Researcher: The site on this target, the ribonuclease P protein component from Ferruginibacter, features a phenylalanine on a beta strand, with lysines and arginines around the wider patch. We start from a 65-residue minibinder.

Target: MLISKTKYQLQKNDKLKSRKAIDSLFTKGKSFTNFPIRVTWAITENDIGLKAGFTASSKNFKKATDRNRIKRLMREAYRLQKNELQAQALEQNKSINVFFIFTGKEVPKYNLVFDKMSVVLKQIKKLCDEKLNT

Starting binder: QPKYHFSFDFEGFPGPPTAESMTEFFDLMVKILKKNPDGEDLNEEFFKEFRKSFEEELEEFEKSQ

Folding the sequences together gives this model.
């Protein structure tokens, strides 16, 4: 009887932990492309706030200086426009994680990156708002 | 010669980013990308080079510590 109760508790707790691990692996997140920027976003519960990554590919840009410029343009446009999304993460006690991949074939002008970043940040905010206020 | 080489910048990590925190972020993003790939360019070669590039940058980051 004691062994049976202990085994039942362990099995129940193991199923609960497995369920939470599966839910964590499939937490709220999605990717989309608004050319020339591919966006991946995810909501997690650790490190409340907003984290971002910026990436460029050598497939279209063989010179490191071009790749560094593209990343810098995206990072700067992001820094200037991230405040509403960052505030949302803090207000809802969530970690919002965003990854930006440049998919264009030419080094962009800053105005293009700035305008596109504005659109994608609003789209992320809307999608995160929908997932957090269900 | 690799068909892809990616380079990365990061923003908004609490405190200085660590190899662990950058890896957790990268693995999360890859998981999401693999779950719903939105193009034919997101194939096995893409993810192989994506991770290889990240690991190279992580090694450089660790050397700078």

Modeller: All structures and binding effects here are computed, not measured. The binder pairs a strand with the target's A52 and F54, and lays its first helix across the target's sheet, over that phenylalanine, F99.

Researcher: Should I expect F25M to boost binding?

Modeller: No, expect essentially no change. Binder F25, in the first helix, rests against target K51, A52, G53, N97 and F99. Methionine keeps K51 and A52, so a flexible nonpolar side chain seems to suffice. The starting binder remains the best design so far.

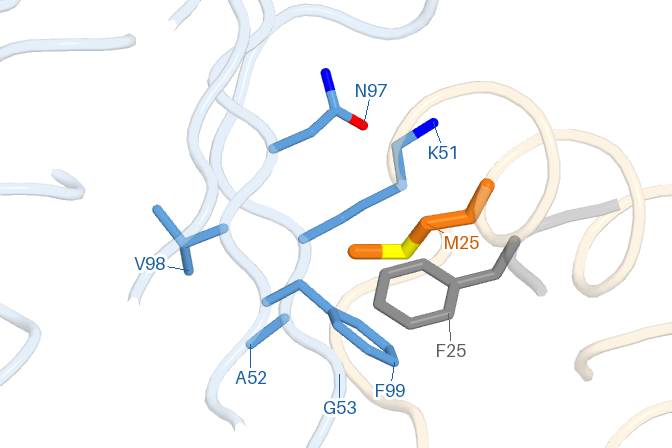
F25M near target K51, A52 and F99, with the old side chain gray, the new one orange and target residues blue. Here and below, any dashes link polar atoms that lie close in one sampled model; the text counts only contacts that most of the models share.

Researcher: What is the expected affinity change for the F6H and L33F mutant?

Modeller: A large predicted decrease. Binder loop residue 6 leaves target S57 and only grazes N68 and R75, while helix residue 33 trades target T40 for R38 and I101. The binder shifts, and its Y4 and H5 release target K59 and S58. Either substitution could be responsible.

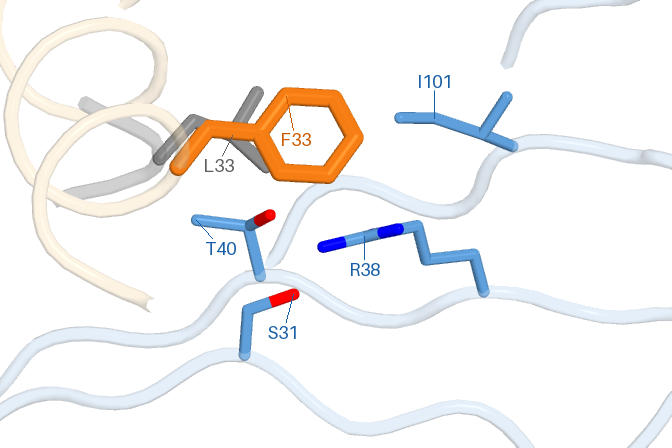
L33F with target R38, T40 and I101.

Researcher: Rate F13W with D38W: helps, hurts, or neutral?

Modeller: It is predicted to hurt. Both lie in binder loops. W13 still meets target K51, but W38 gives up the aspartate's hydrogen bond to target T33 and salt bridge to R38. Binder D41 and L42 also lose that arginine. Removing the charge is a plausible cause, though not an isolated one.

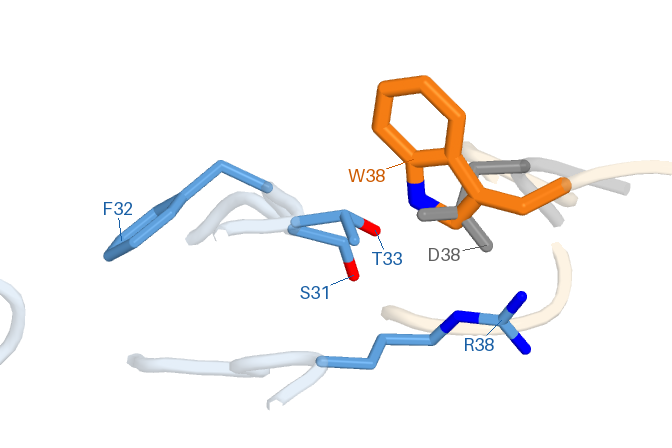
D38W with target T33 and R38.

Researcher: Does F6W with L28T make this a better binder?

Modeller: No, it is modelled as about the same. Tryptophan extends the loop's contact from target S57 to T55, A56 and I101. Threonine, in the first helix, loses target N97 and only brushes A42. A gain may offset a loss, or both may be harmless.

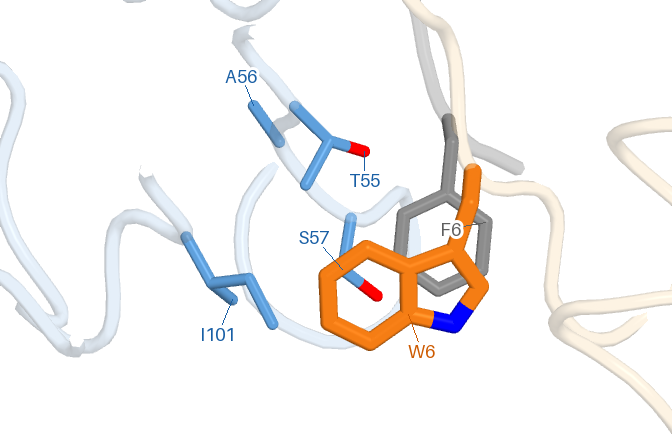
F6W with target T55, A56, S57 and I101.

Researcher: Any binding benefit from F6M?

Modeller: No predicted benefit, no harm. Methionine only skims target T55, A56 and S57, and binder S7 loses its backbone bond to A56. Position 6 apparently does not need an aromatic ring.

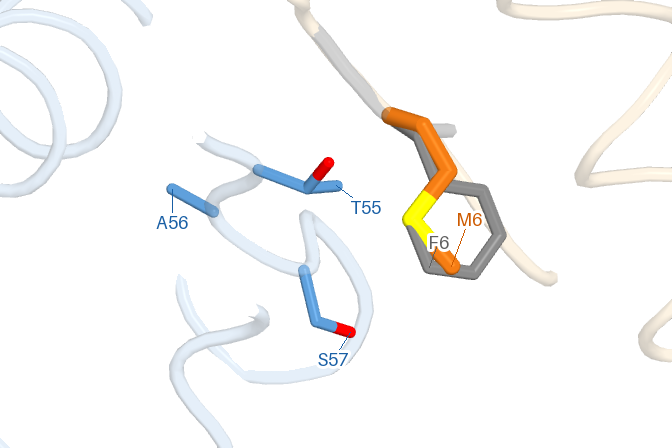
F6M with target T55, A56 and S57.

Researcher: Should I expect F8K to boost binding?

Modeller: No, expect a steep decline. Binder F8, just before the strand, covers target T55 and F99. Lysine ends up at target R75 instead, and binder Y4 and H5 come off K59 and S58. A charge is probably a poor replacement for a ring on that nonpolar patch.

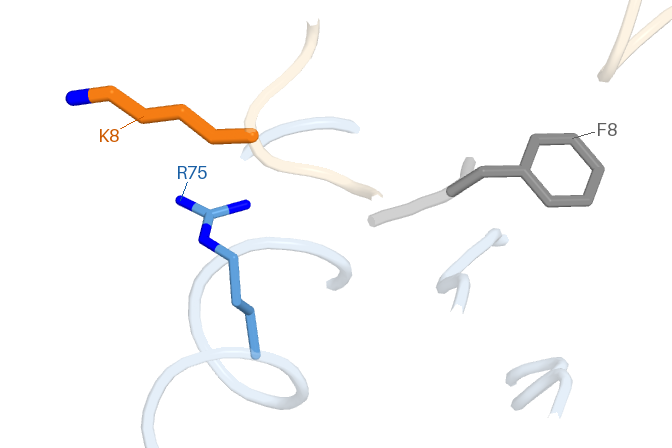
F8K near target R75, with the old binder overlaid on the new pose.

Researcher: What affinity change is expected for L28A with F50D?

Modeller: A large predicted decrease. Binder L28 lay against target A42 and N97, and F50, in the second helix, against F99. The mutant has no reliable placement, so its contacts cannot be read. Losing nonpolar bulk and adding a charge could upset the interface or the binder's own fold.

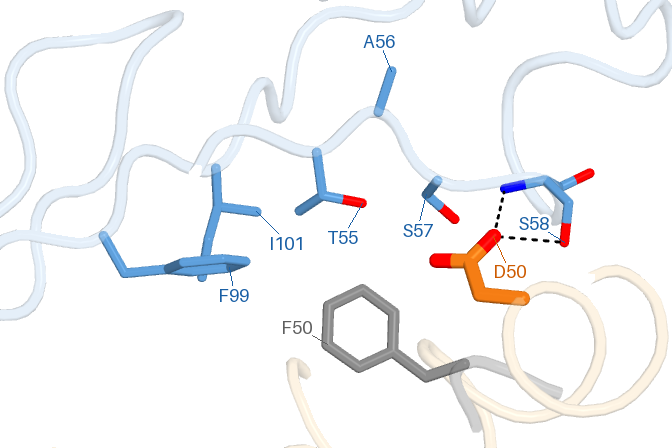
F50D with target T55, F99 and I101.

Researcher: How does E11Q rate: helpful, harmful, or neutral?

Modeller: Harmful, by prediction. Binder strand residue E11 pairs its backbone with target A52 and forms salt bridges with R75 and R79. Glutamine is similar in size but uncharged. It loses those bridges, pairs with target L50 and hydrogen-bonds to K82. The charge likely helps hold the strand in place.

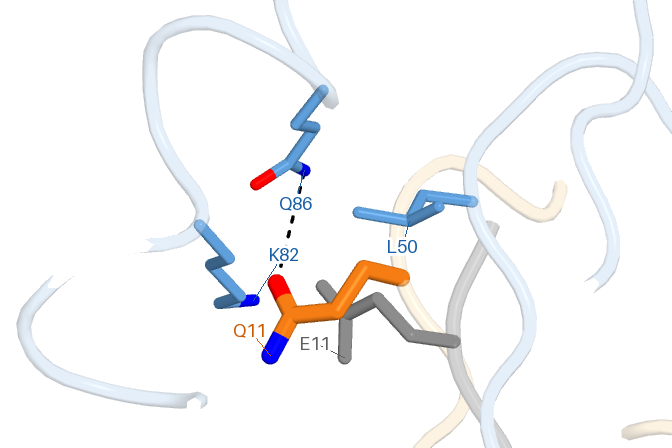
E11Q near target L50 and K82, with the old binder overlaid on the new pose.

Researcher: Do F6G and K35Y together make a better binder?

Modeller: No, a much worse one in the prediction. G6 leaves target S57 and bonds to R75 through its backbone. Helix residue 35, previously without steady contact, reaches target F26 and T27. The strand pairing slips, with binder S7 now opposite target F54 and D9 opposite A52. Glycine's flexibility may contribute, but the effects cannot be separated.

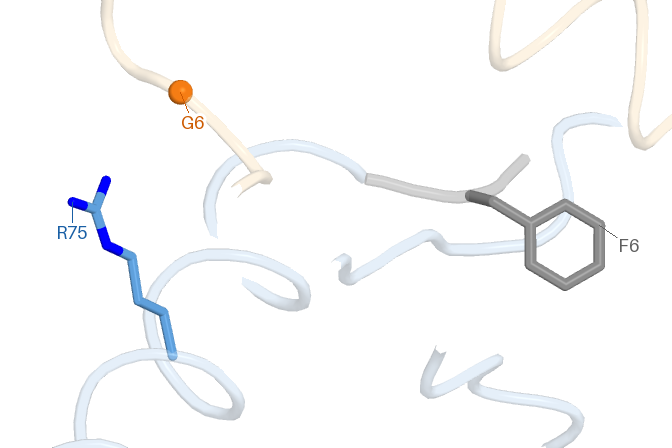
F6G near target R75, with the old binder overlaid on the new pose.

Researcher: Any binding benefit from E11P?

Modeller: None. It's a predicted liability. Proline has neither the charge for target R75 and R79 nor a backbone NH for strand pairing. The salt bridges and the bond to target A52 disappear, leaving faint contact with L50, A52 and Y78.

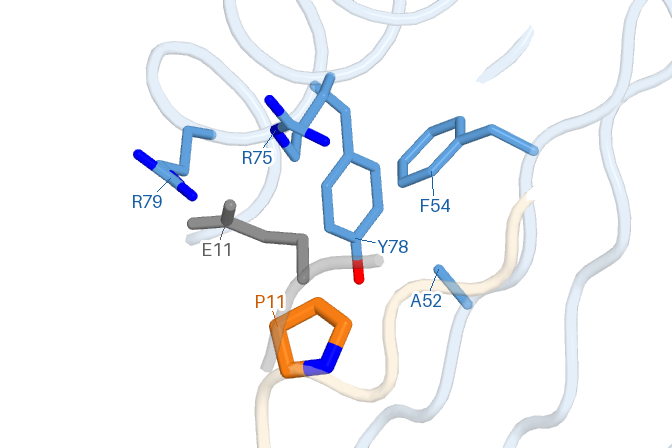
E11P with target A52, R75, Y78 and R79.

Researcher: Should I expect a boost from F6S?

Modeller: No, expect a decline. Serine loses target S57 and finds no steady partner, while binder Y4 and H5 detach from K59 and S58. Given the methionine and tryptophan mutants, a sizeable nonpolar side chain probably steadies this loop. That would also fit the histidine and glycine mutants.

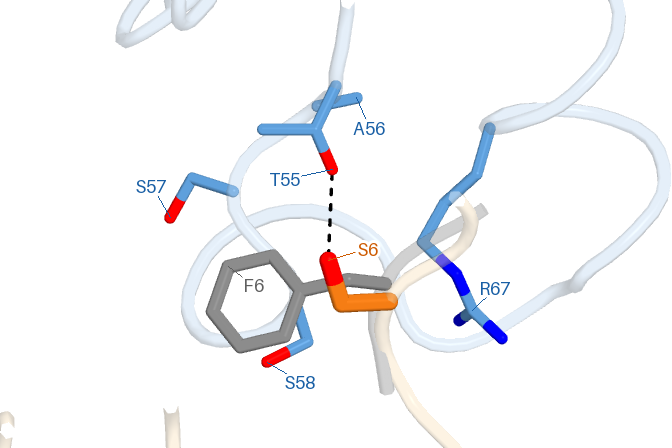
F6S with target S57, S58 and R67.

Researcher: What is the expected affinity change for Y4M with E11D?

Modeller: None to speak of. Binder loop residue 4 loses its hydrogen bond to target K59 but still leans on it. D11 keeps the backbone bond to target A52 and the bridge to R79, swapping R75 for K82. Alongside glutamine and proline, this suggests charge matters more than length. The starting binder is still the best design so far.

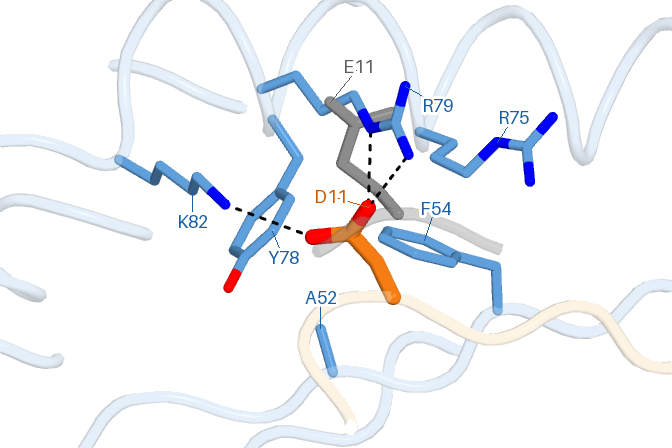
E11D with target A52, R75, R79 and K82.

Researcher: Rate P17L: helps, hurts, or neutral?

Modeller: It is predicted to help, and this mutant becomes the best design so far. Neither proline nor leucine at this binder loop position touches the target steadily, so the contacts do not explain the gain.

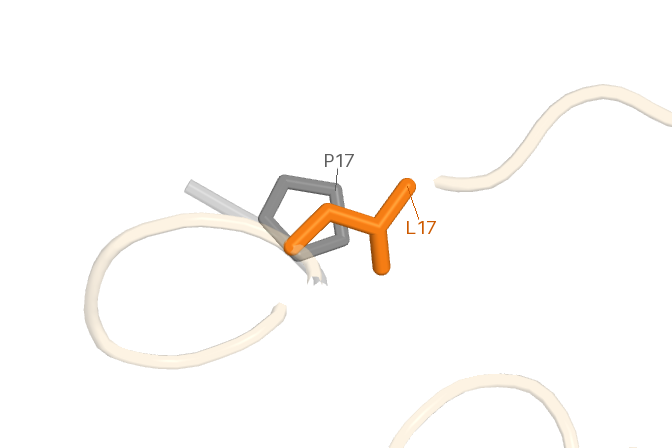
P17L, with no target residue close enough to draw.

Researcher: With L17 in place, does F10K make a better binder?

Modeller: No, a far worse one is predicted. Binder strand residue F10 only lightly touches target A52, G53 and R75, and lysine has no steady contact. Yet the binder slides, its S7 pairing with target F54 and its D9 with A52. The ring may support the binder's fold, or the basic surface may repel lysine.

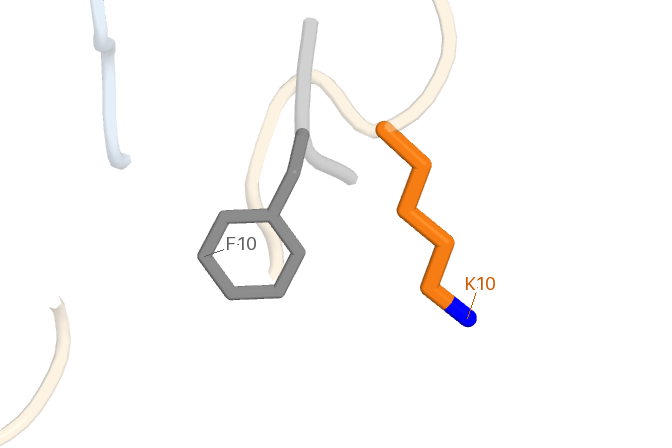
F10K, with the old binder overlaid on the new pose and no target residue close enough to draw.

Researcher: Any binding benefit from Y4V with L28F?

Modeller: No benefit or harm is predicted. Valine stays against target K59 without tyrosine's hydrogen bond, which again looks dispensable. F28 keeps target A42 and exchanges N97 for L25 and T44, so there seems to be room for a ring. Neither substitution is kept.

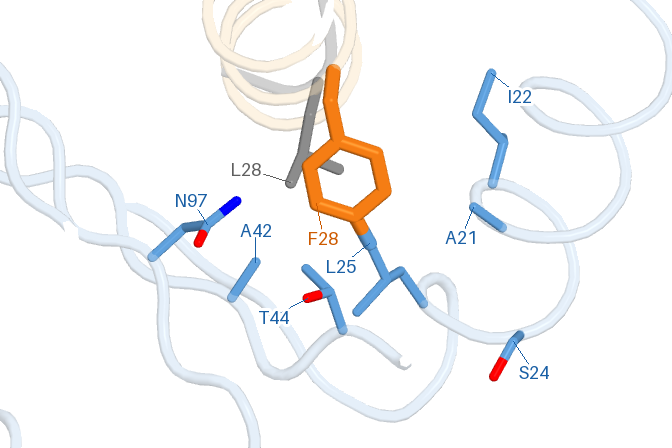
L28F with target L25, A42, T44 and N97.

Researcher: Should I expect P37A with F50I to boost binding?

Modeller: Yes, a boost is likely, and both join P17L in the best design so far. Binder loop residue 37 goes from no steady contact to brushing target R38, and I50 keeps a nonpolar contact with F99. Binder L33 gains contact with target R38, and N36 with K30 and S31, although D41 loses its R38 bridge. The first helix's end may settle better, but neither substitution can be credited alone.

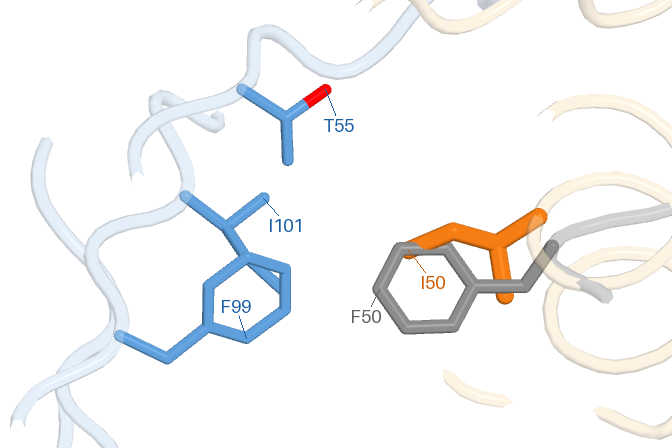
F50I with target T55, F99 and I101.

Researcher: What affinity change is expected for F25Y with L42N?

Modeller: A large predicted decrease. Y25 hydrogen-bonds to the backbone of target G53 and V98 but loses F99. Binder loop residue 42 replaces nonpolar contact with target R38 by a hydrogen bond, and binder D38 loses its bridge to that arginine. The new bonds may not repay the cost of burying polar groups, though either substitution could dominate.

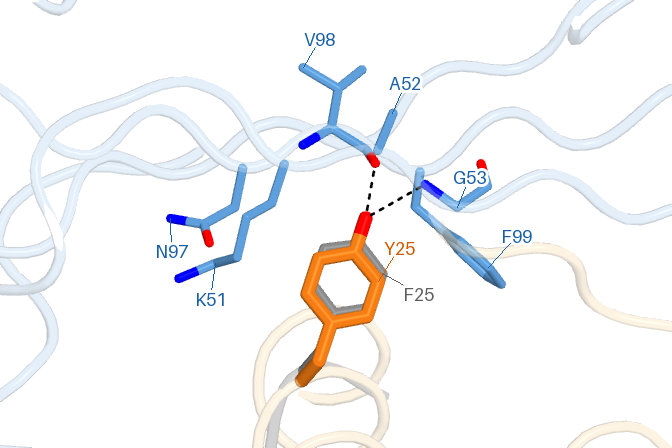
F25Y with target G53, V98 and F99.

Researcher: Which design comes out best overall?

Modeller: The one carrying P17L, P37A and F50I. It is predicted to bind far better than the start, with a confidently modelled interface.

Final binder: QPKYHFSFDFEGFPGPLTAESMTEFFDLMVKILKKNADGEDLNEEFFKEIRKSFEEELEEFEKSQ

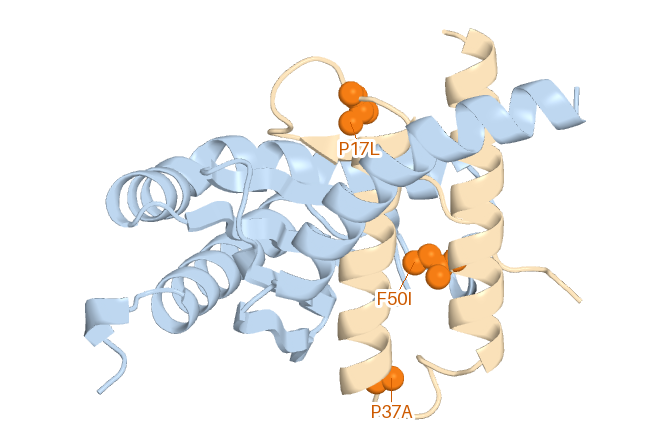
The final complex, with the target pale blue, the binder pale orange and the changed side chains as orange spheres.

Researcher: So what does this target want from a binder?

Modeller: The predictions favor a strand paired with target A52 and F54, with an acid at binder position 11 facing R75 and R79, and D9 beside target K71. They favor nonpolar side chains at binder 8, 25, 29 and 50 around target F99, phenylalanine at 10, and a sizeable nonpolar residue at 6. Near target R38, they lean toward binder D38 and L42, on evidence from paired substitutions. The best design also has leucine at 17 and alanine at 37, while positions 4 and 28 look tolerant. The predictions argue against lysine at 8 or 10, serine at 6, an uncharged residue at 11 and, less certainly, polar groups at 25 or 50.